User: How does an antibody grip a surface where positive and negative side chains lie among small nonpolar patches and exposed backbone? The target is a Nif11-like leader peptide domain-containing protein from Xanthomonadaceae, possibly just one domain of it, and the binder is an Fv.

Target: MTQFNIRLDQRLDDLATFERRLQAQDPAALADTDASDILRVSTSLGEDEIAASLRMAGHTGETVQIERQASTCCGGCGG

Starting design: VH: QVQLVQSGAEVKKPGASVKVSCKAFGYTFTSHNMHWVRQAPGQGLEWVGWIIADRGVTNYAQKFQGRVTMTRDTSISTAYMELSRLRSDDTAVYYCARFDLDLFAFDIWGQGTMVTVSS VL: DIQMTQSPSSVSASVGDRVTIACRASESIEDDLNWYQQRPGKAPQLLIYAASTLQSGVPSRFSGSGSGTDFTLTINSLQPEDFATYYCQQAFKNPWTFGGGTKLEIK

Structure prediction before any mutation:
């Protein structure tokens, strides 16, 4: 599992649908929004999969910033 | 031209293992995920699992968990599927299929590898 | 697991005919439904994705419709190369599952 912080120009309209599309690939994926409106994703998927799911939700282009968080190297530290 | 080329047909006995290869041509191998789908003679299609070519992360259908291992070698743009403890009902054509993240579909398929398991 | 049920299992038709193939999901899959064509002895080929969008290079005589649980593939004015088996597939929920197939035969 890897953690990602994602900055968007606009708040994600439907977090549940975004999370479900990640879960279609990685059933253990989780997504939430923190108090600062940062979209947080925990998944075994990579940035390409997250970016594709964001494009399907209407968030495209250079305004999407996906930042991989430093790992504490737990079980599921892949790739 | 984009294509996936698989290893040749295999004949195995029950209890053995088989490893099928799938070499990618004409695209950046690490830009897509690879899935494996099988088809028993005269039957429909059954999803086996996927591997993320870039990261090597895998996900297997529960039916195959513990018997299947998917790997890849990015230096030769090749994915592998190994199935162990073979049974006669594992007799099938095994396909690799490229998954396109924007289409959310299998857009390119290998030609298939027939694996026959008989005593 | 989401069960995908296709009907009919086979159909006989003539060149020039219009054929309709149905696919039903055991629960809503929204529009995450793909169609594949498999000619005898060949690998499947993507025909339609997202329920209704034609893959590049697919002739316009093919169309897909539906959402939720009920989906249809329609082939207008059948051509000789259209005699094949057609599979629907859901990409909504892991594990991904296929319909049982519909074999389209020449009459």
């Amino acid at each position: 599992m890897t953690q990602f912080n994602i900055r968007l120009d606009q708040r994600l309209d439907d977090l549940a649908t975004f999370e479900r599309r990640l879960q279609a690939q990685d059933p253990a994926a989780l997504a939430d929004t923190d108090a600062s409106d940062i979209l947080r994703v925990s998944t075994s998927l990579g940035e390409d999969e997250i970016a594709a799911s964001l494009r399907m939700a209407g968030h495209t282009g250079e305004t999407v910033q996906i930042e991989r968080q430093a790992s504490t190297c737990c079980g599921g530290c892949g790739g | 031209q984009v294509q996936l080329v698989q290893s040749g047909a295999e004949v195995k006995k029950p209890g053995a293992s088989v490893k099928v290869s799938c070499k990618a041509f004409g695209y950046t191998f690490t830009s897509h995920n690879m899935h494996w789908v099988r088809q028993a003679p005269g039957q429909g299609l059954e999803w086996v699992g996927w591997i993320i070519a870039d990261r090597g992360v895998t996900n297997y259908a529960q039916k195959f968990q513990g018997r299947v291992t998917m790997t890849r070698d990015t230096s030769i743009s090749t994915a592998y599927m190994e199935l162990s403890r073979l049974r006669s009902d594992d007799t099938a054509v095994y396909y690799c299929a490229r998954f396109d993240l924007d289409l959310f579909a299998f857009d390119i398929w290998g030609q298939g590898t027939m694996v026959t398991v008989s005593s | 697991d989401i069960q995908m049920t296709q009907s009919p299992s086979s159909v006989s038709a003539s060149v020039g005919d219009r054929v309709t193939i149905a696919c039903r999901a055991s629960e809503s899959i929204e529009d995450d439904l793909n169609w594949y064509q498999q000619r005898p002895g060949k690998a499947p080929q993507l025909l339609i994705y997202a329920a209704s969008t034609l893959q590049s290079g697919v002739p316009s005589r093919f169309s897909g419709s539906g959402s939720g649980t009920d989906f249809t593939l329609t082939i207008n004015s059948l051509q000789p190369e259209d005699f094949a088996t057609y599979y629907c597939q859901q990409a909504f929920k892991n594990p991904w599952t296929f319909g049982g197939g519909t074999k389209l035969e020449i009459k």

Reply: It has to repay the cost of stripping water from polar groups by offering them partners. Here the target's helices present R20, R21, A24, Q25, D48, E49, A52 and R55, its loops add P27 and S44 to G46, and its strands supply T2 and R68. Binder residues carry a VH or VL label, and numbering runs sequentially along each chain, not by an antibody scheme. All structures and binding effects here are computed, not measured.

User: What does VH V57A do?

Reply: VH V57, in CDR-H2, only grazes target S44. The mutant is a better predicted binder and becomes the working design. Alanine rests against target S44, while VL N94 gains a hydrogen bond to the backbone of target Q25 and VL W96 settles against that residue. The smaller side chain may let the Fv seat more closely.

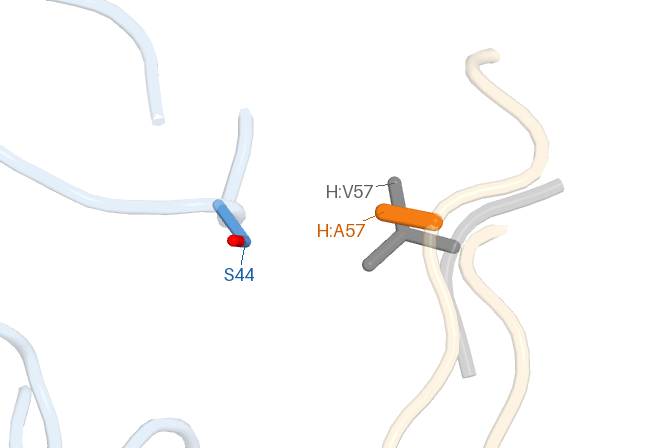
VH V57A beside target S44, with the old side chain gray, the new one orange and the target blue. Dashes in these pictures mark polar contacts in a single prediction; the text counts only contacts that most of the models share.

User: And VH F104S?

Reply: VH F104, in CDR-H3, lies against target A24 and Q25. Serine is predicted to impair binding severely, so phenylalanine stays. The mutant cannot be placed with confidence, which leaves its contacts unknown. A small hydroxyl side chain probably cannot replace the ring's broad cover of the helix.

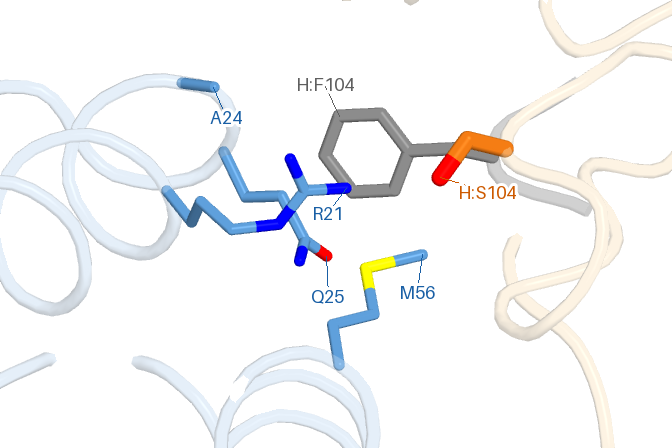
VH F104S with target R21, A24, Q25 and M56.

User: How does VL N94S fare?

Reply: VL N94, in CDR-L3, hydrogen-bonds to the backbone of target Q25 and touches target P27. This mutant ranks worse than the working design. Serine keeps the proline contact but loses the hydrogen bond, plausibly because it is too short to reach.

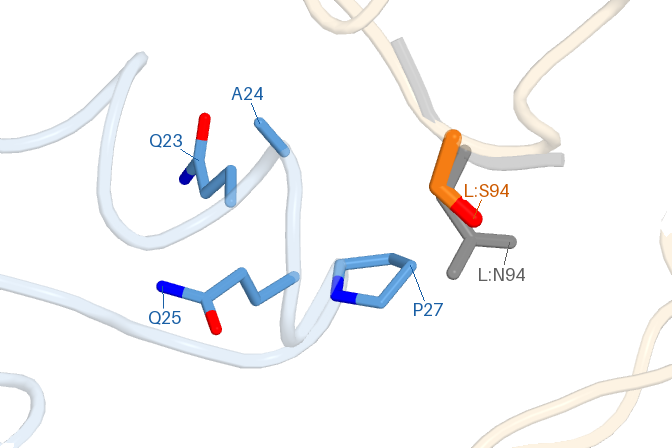
VL N94S with target Q23, A24, Q25 and P27.

User: What happens with VH L101Y?

Reply: VH L101, in CDR-H3, lies across target D48, E49 and A52. The mutant underperforms badly in silico. Tyrosine contacts target Q25, E49 and A52 and hydrogen-bonds to that glutamate, but leaves target D48. Elsewhere, VH F104 gains target M56 and VH R55 loses target G46. The rigid, bulky ring may shift the interface at a cost that the new bond cannot repay.

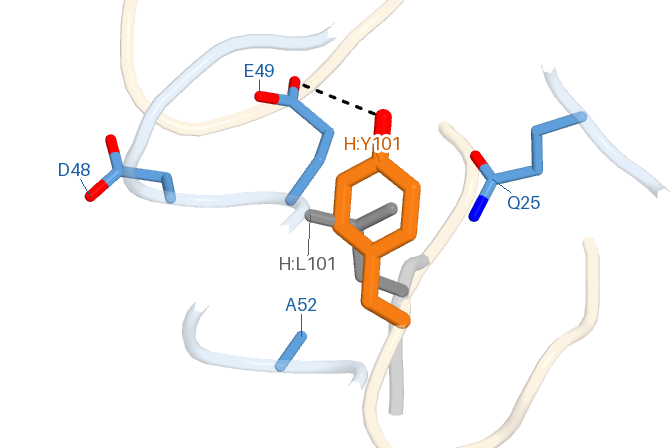
VH L101Y with target Q25, D48, E49 and A52.

User: What about VH D102E?

Reply: VH D102, also in CDR-H3, forms a salt bridge with target R55. With glutamate, the Fv is predicted to bind more weakly. The bridge persists, so the contacts alone do not explain the drop. The extra methylene might strain the pairing or add flexibility that must be frozen on binding.

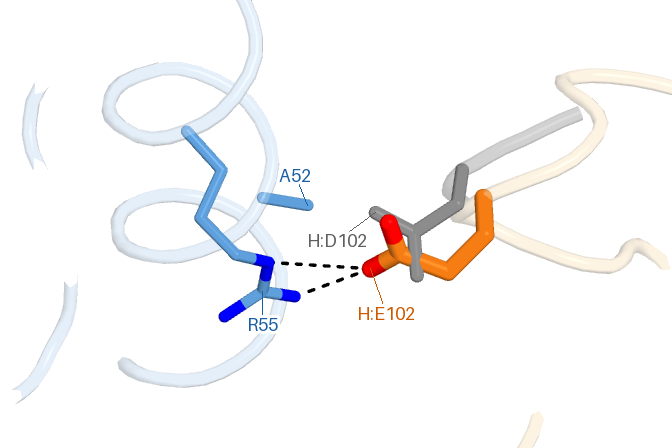
VH D102E with target A52 and R55.

User: And VH S31Y?

Reply: VH S31, in CDR-H1, makes only glancing contact with target D48. The mutant is a poorer predicted binder, and serine is retained. Tyrosine hardly reaches that aspartate either, so its bulk adds no clear interaction, and the cause of the loss is not evident.

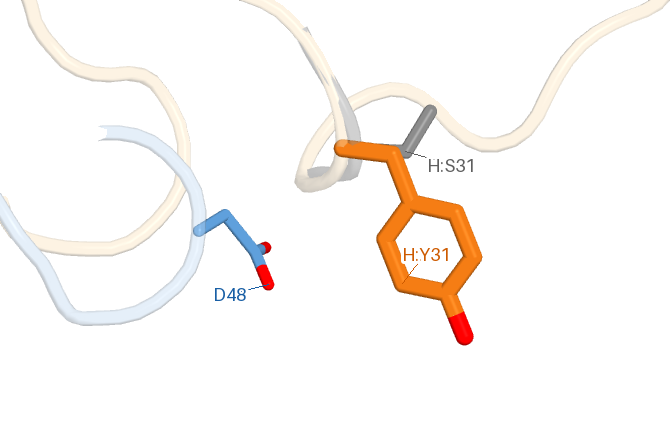
VH S31Y near target D48.

User: What comes of VH I52L?

Reply: In the working design, VH I52 of CDR-H2 only brushes target S44, L45 and E49. The mutation is predicted to improve binding and is carried forward with VH V57A. Leucine nestles against target L45. Since the two side chains are isomers, the likely gain is in shape, with branching farther from the backbone suiting this nonpolar contact.

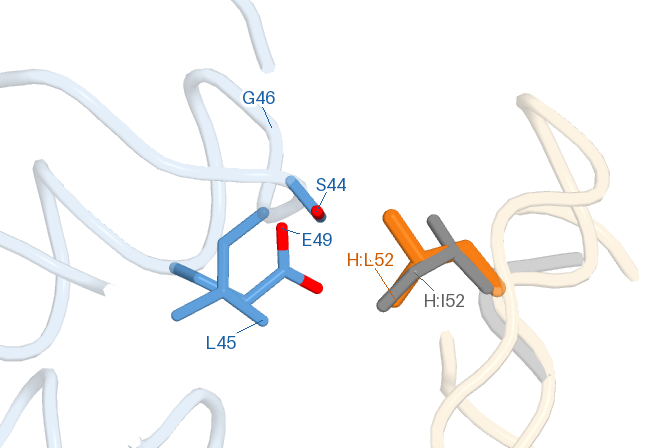
VH I52L with target S44, L45, G46 and E49.

User: How does VH L52H compare?

Reply: VH L52 rests on target L45. Histidine ranks about the same, so the working design keeps leucine. The ring preserves that contact and hydrogen-bonds to target E49 and the backbone of target G46, while VH F99 comes against target Q25. The new bonds may merely offset the cost of taking a polar ring out of water.

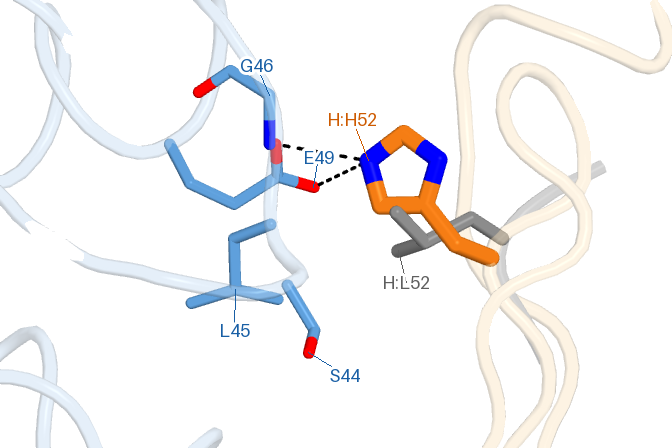
VH L52H with target S44, L45, G46 and E49.

User: What does VH R55D do?

Reply: VH R55, in CDR-H2, hydrogen-bonds to target T2 and the backbones of target S44 and L45. It also lies against target G46, and sits near the like charge of target R68. The mutant is predicted to bind far more weakly. Aspartate finds no lasting contact with the target. Arginine's reach and hydrogen-bond donors apparently matter more than any repulsion it suffers.

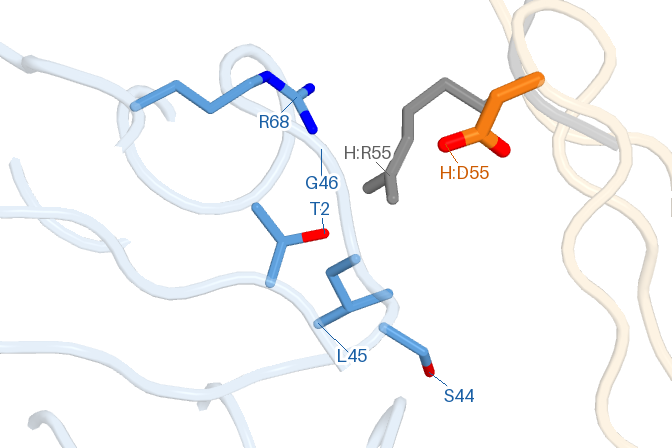
VH R55D with target T2, S44, L45, G46 and R68.

User: And VL F92E?

Reply: VL F92, in CDR-L3, leans on target R20 and hydrogen-bonds to it through its own backbone. Glutamate ranks far worse. It still touches that arginine and forms a salt bridge with it, but the backbone bond disappears, as does the bond from VH R55 to target T2. With VL D32 already paired to target R20, another carboxylate may be a poor trade for an aromatic face.

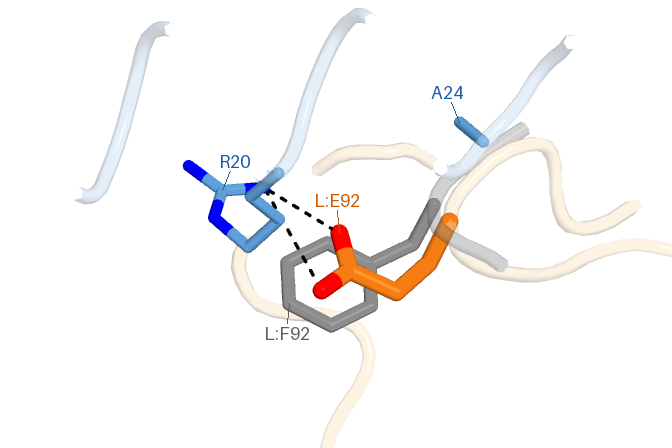
VL F92E with target R20 and A24.

User: What about VL D32E?

Reply: VL D32, in CDR-L1, makes salt bridges with target R20 and R21. Predicted binding is essentially unchanged, and aspartate stays. Glutamate bridges the same arginines, whose flexible side chains can presumably adjust to its length.

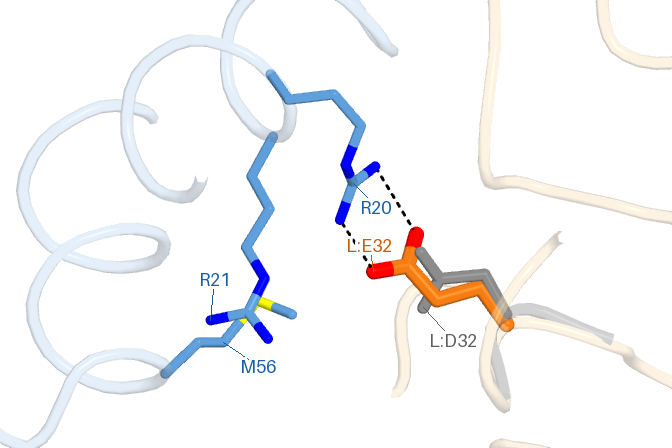
VL D32E with target R20, R21 and M56.

User: How does VL N94V fare?

Reply: VL N94 has its bond to the target Q25 backbone and its contact with target P27. The mutant performs on a par with the working design in silico and is not adopted. Valine lies against both residues, and its backbone hydrogen-bonds to that of target A24, while VL W96 loses its own bond to that alanine. The gains and losses seem to cancel.

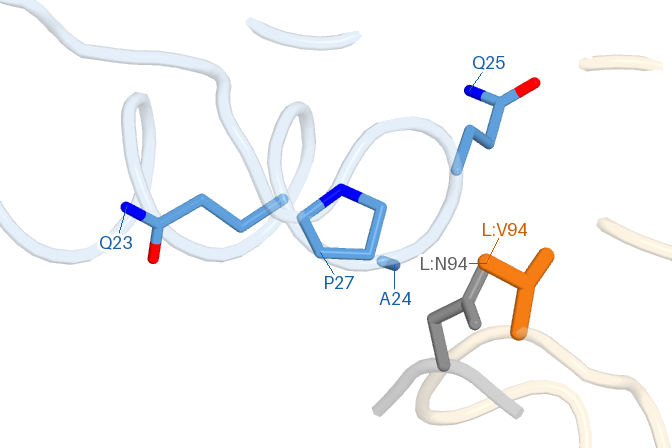
VL N94V with target Q23, A24, Q25 and P27.

User: What happens with VL F92Y?

Reply: VL F92 holds target R20 through packing and a backbone hydrogen bond. The mutant is neither a better nor a poorer predicted binder, so phenylalanine remains. Tyrosine keeps the packing without the bond. Glutamate also lacks that bond yet fares much worse, which suggests that the ring is the important feature.

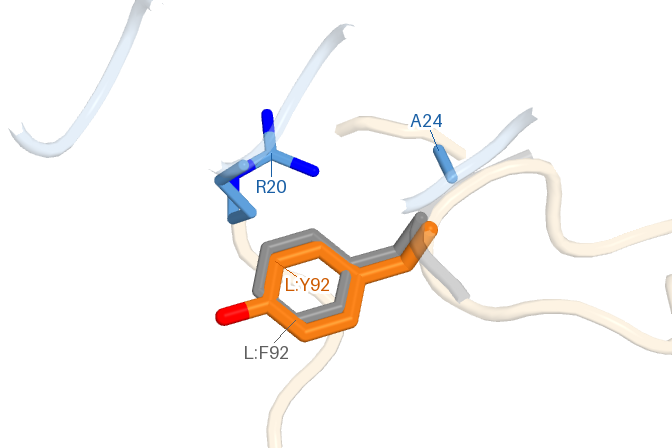
VL F92Y with target R20 and A24.

User: And VL N94D?

Reply: VL N94 sits on target P27 and bonds to the backbone of target Q25. Aspartate is predicted to impair binding greatly. It keeps only the proline contact, while VH N59 picks up a bond to the target Q25 backbone and VH D54 ends up near the like charge of target D48. Aspartate lacks the amide's donor, and an unpaired charge near backbone carbonyls could explain why it costs more than serine.

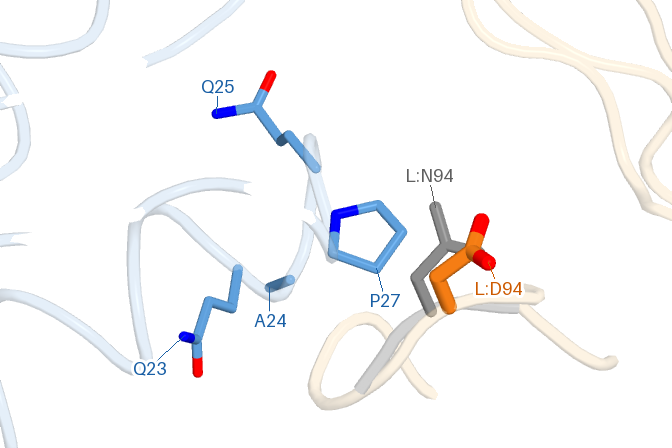
VL N94D with target Q23, A24, Q25 and P27.

User: What comes of VH D102Y?

Reply: VH D102 pairs its charge with target R55. This mutant is a much poorer predicted binder. Tyrosine lies against target A52 and R55, but the salt bridge is gone. Set beside the milder loss with glutamate, this suggests that the position needs negative charge first and a short side chain second.

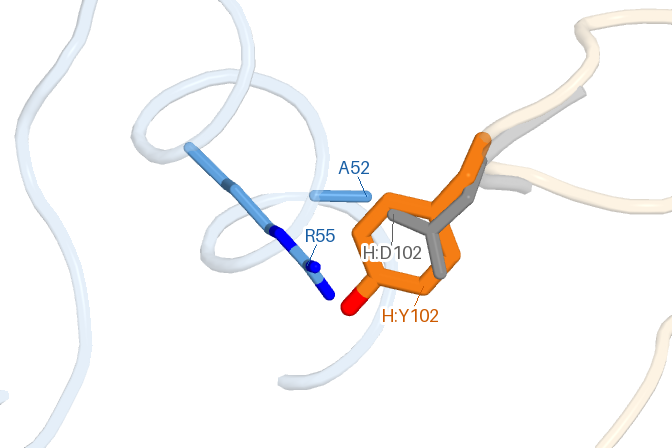
VH D102Y with target A52 and R55.

User: What does VH L52R do?

Reply: VH L52 makes a nonpolar contact with target L45. Arginine underperforms by a wide margin in silico. No reliable pose emerges, so any explanation is tentative. A long, charged side chain may not fit where leucine and histidine do, even with target E49 nearby.

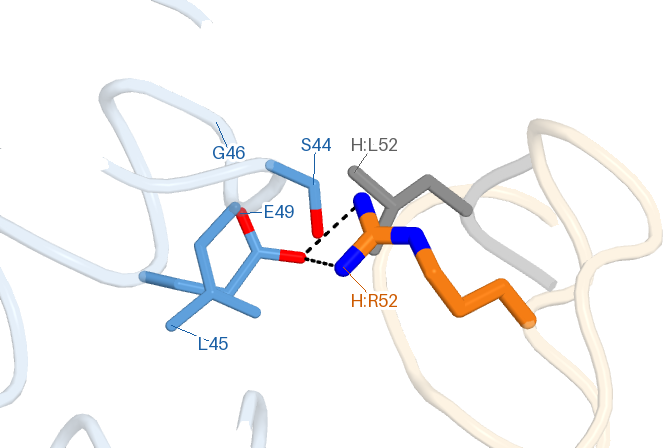
VH L52R with target S44, L45, G46 and E49.

User: How about VH L101K?

Reply: VH L101 spans target D48, E49 and A52. Lysine ranks level with it, and leucine is kept. The new side chain covers the same residues without forming a salt bridge, and VL W96 loses its contact with target Q25. Lysine's flexible methylenes probably stand in for leucine in a way that tyrosine's ring cannot.

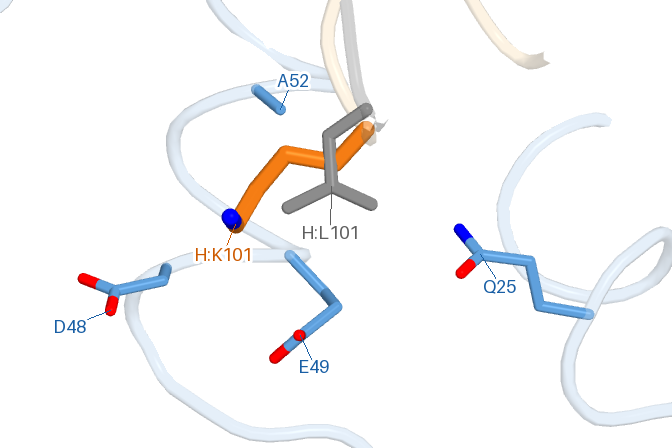
VH L101K with target Q25, D48, E49 and A52.

User: And VH F99L?

Reply: VH F99, in CDR-H3, just skims target Q25. The mutant is predicted to bind more tightly and becomes the working design. Leucine's own contact is equally faint, but VH N33, in CDR-H1, switches its hydrogen bond from target E49 to target Q25. The benefit may be indirect, with a smaller side chain letting its neighbors rearrange.

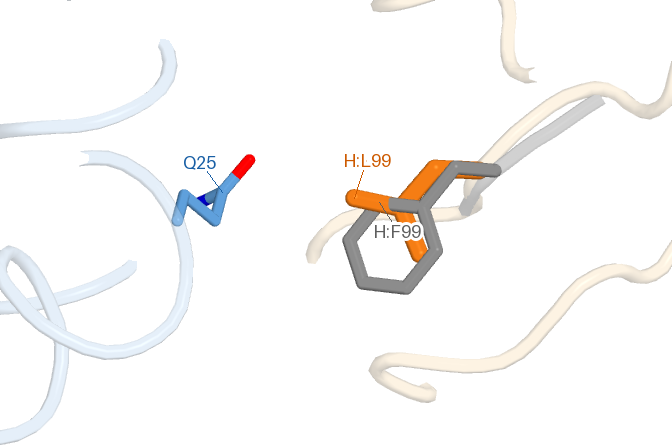
VH F99L near target Q25.

User: Which design ranks best overall?

Reply: It is VH V57A + VH I52L + VH F99L, a far better predicted binder than the starting design, with a confidently modelled interface.

Final design: VH: QVQLVQSGAEVKKPGASVKVSCKAFGYTFTSHNMHWVRQAPGQGLEWVGWILADRGATNYAQKFQGRVTMTRDTSISTAYMELSRLRSDDTAVYYCARLDLDLFAFDIWGQGTMVTVSS VL: DIQMTQSPSSVSASVGDRVTIACRASESIEDDLNWYQQRPGKAPQLLIYAASTLQSGVPSRFSGSGSGTDFTLTINSLQPEDFATYYCQQAFKNPWTFGGGTKLEIK

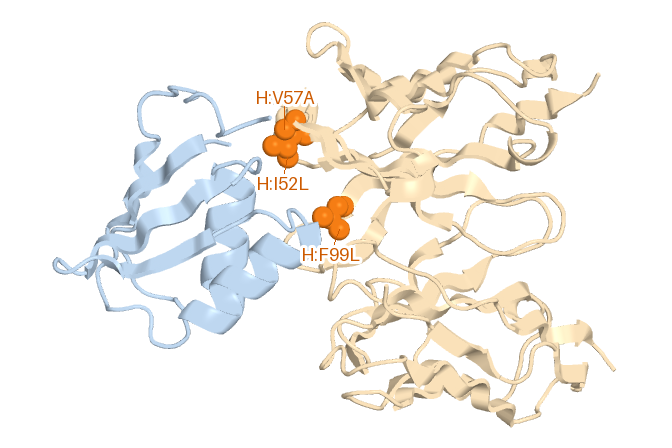
The whole final complex, with the target pale blue, the binder pale orange and the side chains that differ from the start as orange spheres.

User: What does this target want from a binder?

Reply: The predictions favor aromatic cover and neutral hydrogen bonding around target A24 and Q25. VH F104 supplies a ring there, alongside VH W50, VH N33 and VL W96, whose roles rest on modelled contacts alone. At VL 94, asparagine and valine both engage target Q25 and serve about equally, whereas serine and especially aspartate fall short.

For the target's helical arginines, the predictions favor aspartate at VH 102 opposite target R55, either acid at VL 32 opposite target R20 and R21, and phenylalanine or tyrosine at VL 92 against target R20. Along the target's S44 to G46 loop, they favor alanine over valine at VH 57, leucine or histidine at VH 52, and arginine at VH 55. Leucine or lysine suits VH 101, and leucine is preferred to phenylalanine at VH 99.

They argue against tyrosine at VH 31, 101 or 102, serine at VH 104, arginine at VH 52, aspartate at VH 55 and glutamate at VL 92. In these models, a new hydrogen bond or salt bridge is not enough on its own, and the favored side chains are those that fit while preserving the existing aromatic contacts and central charge pairs.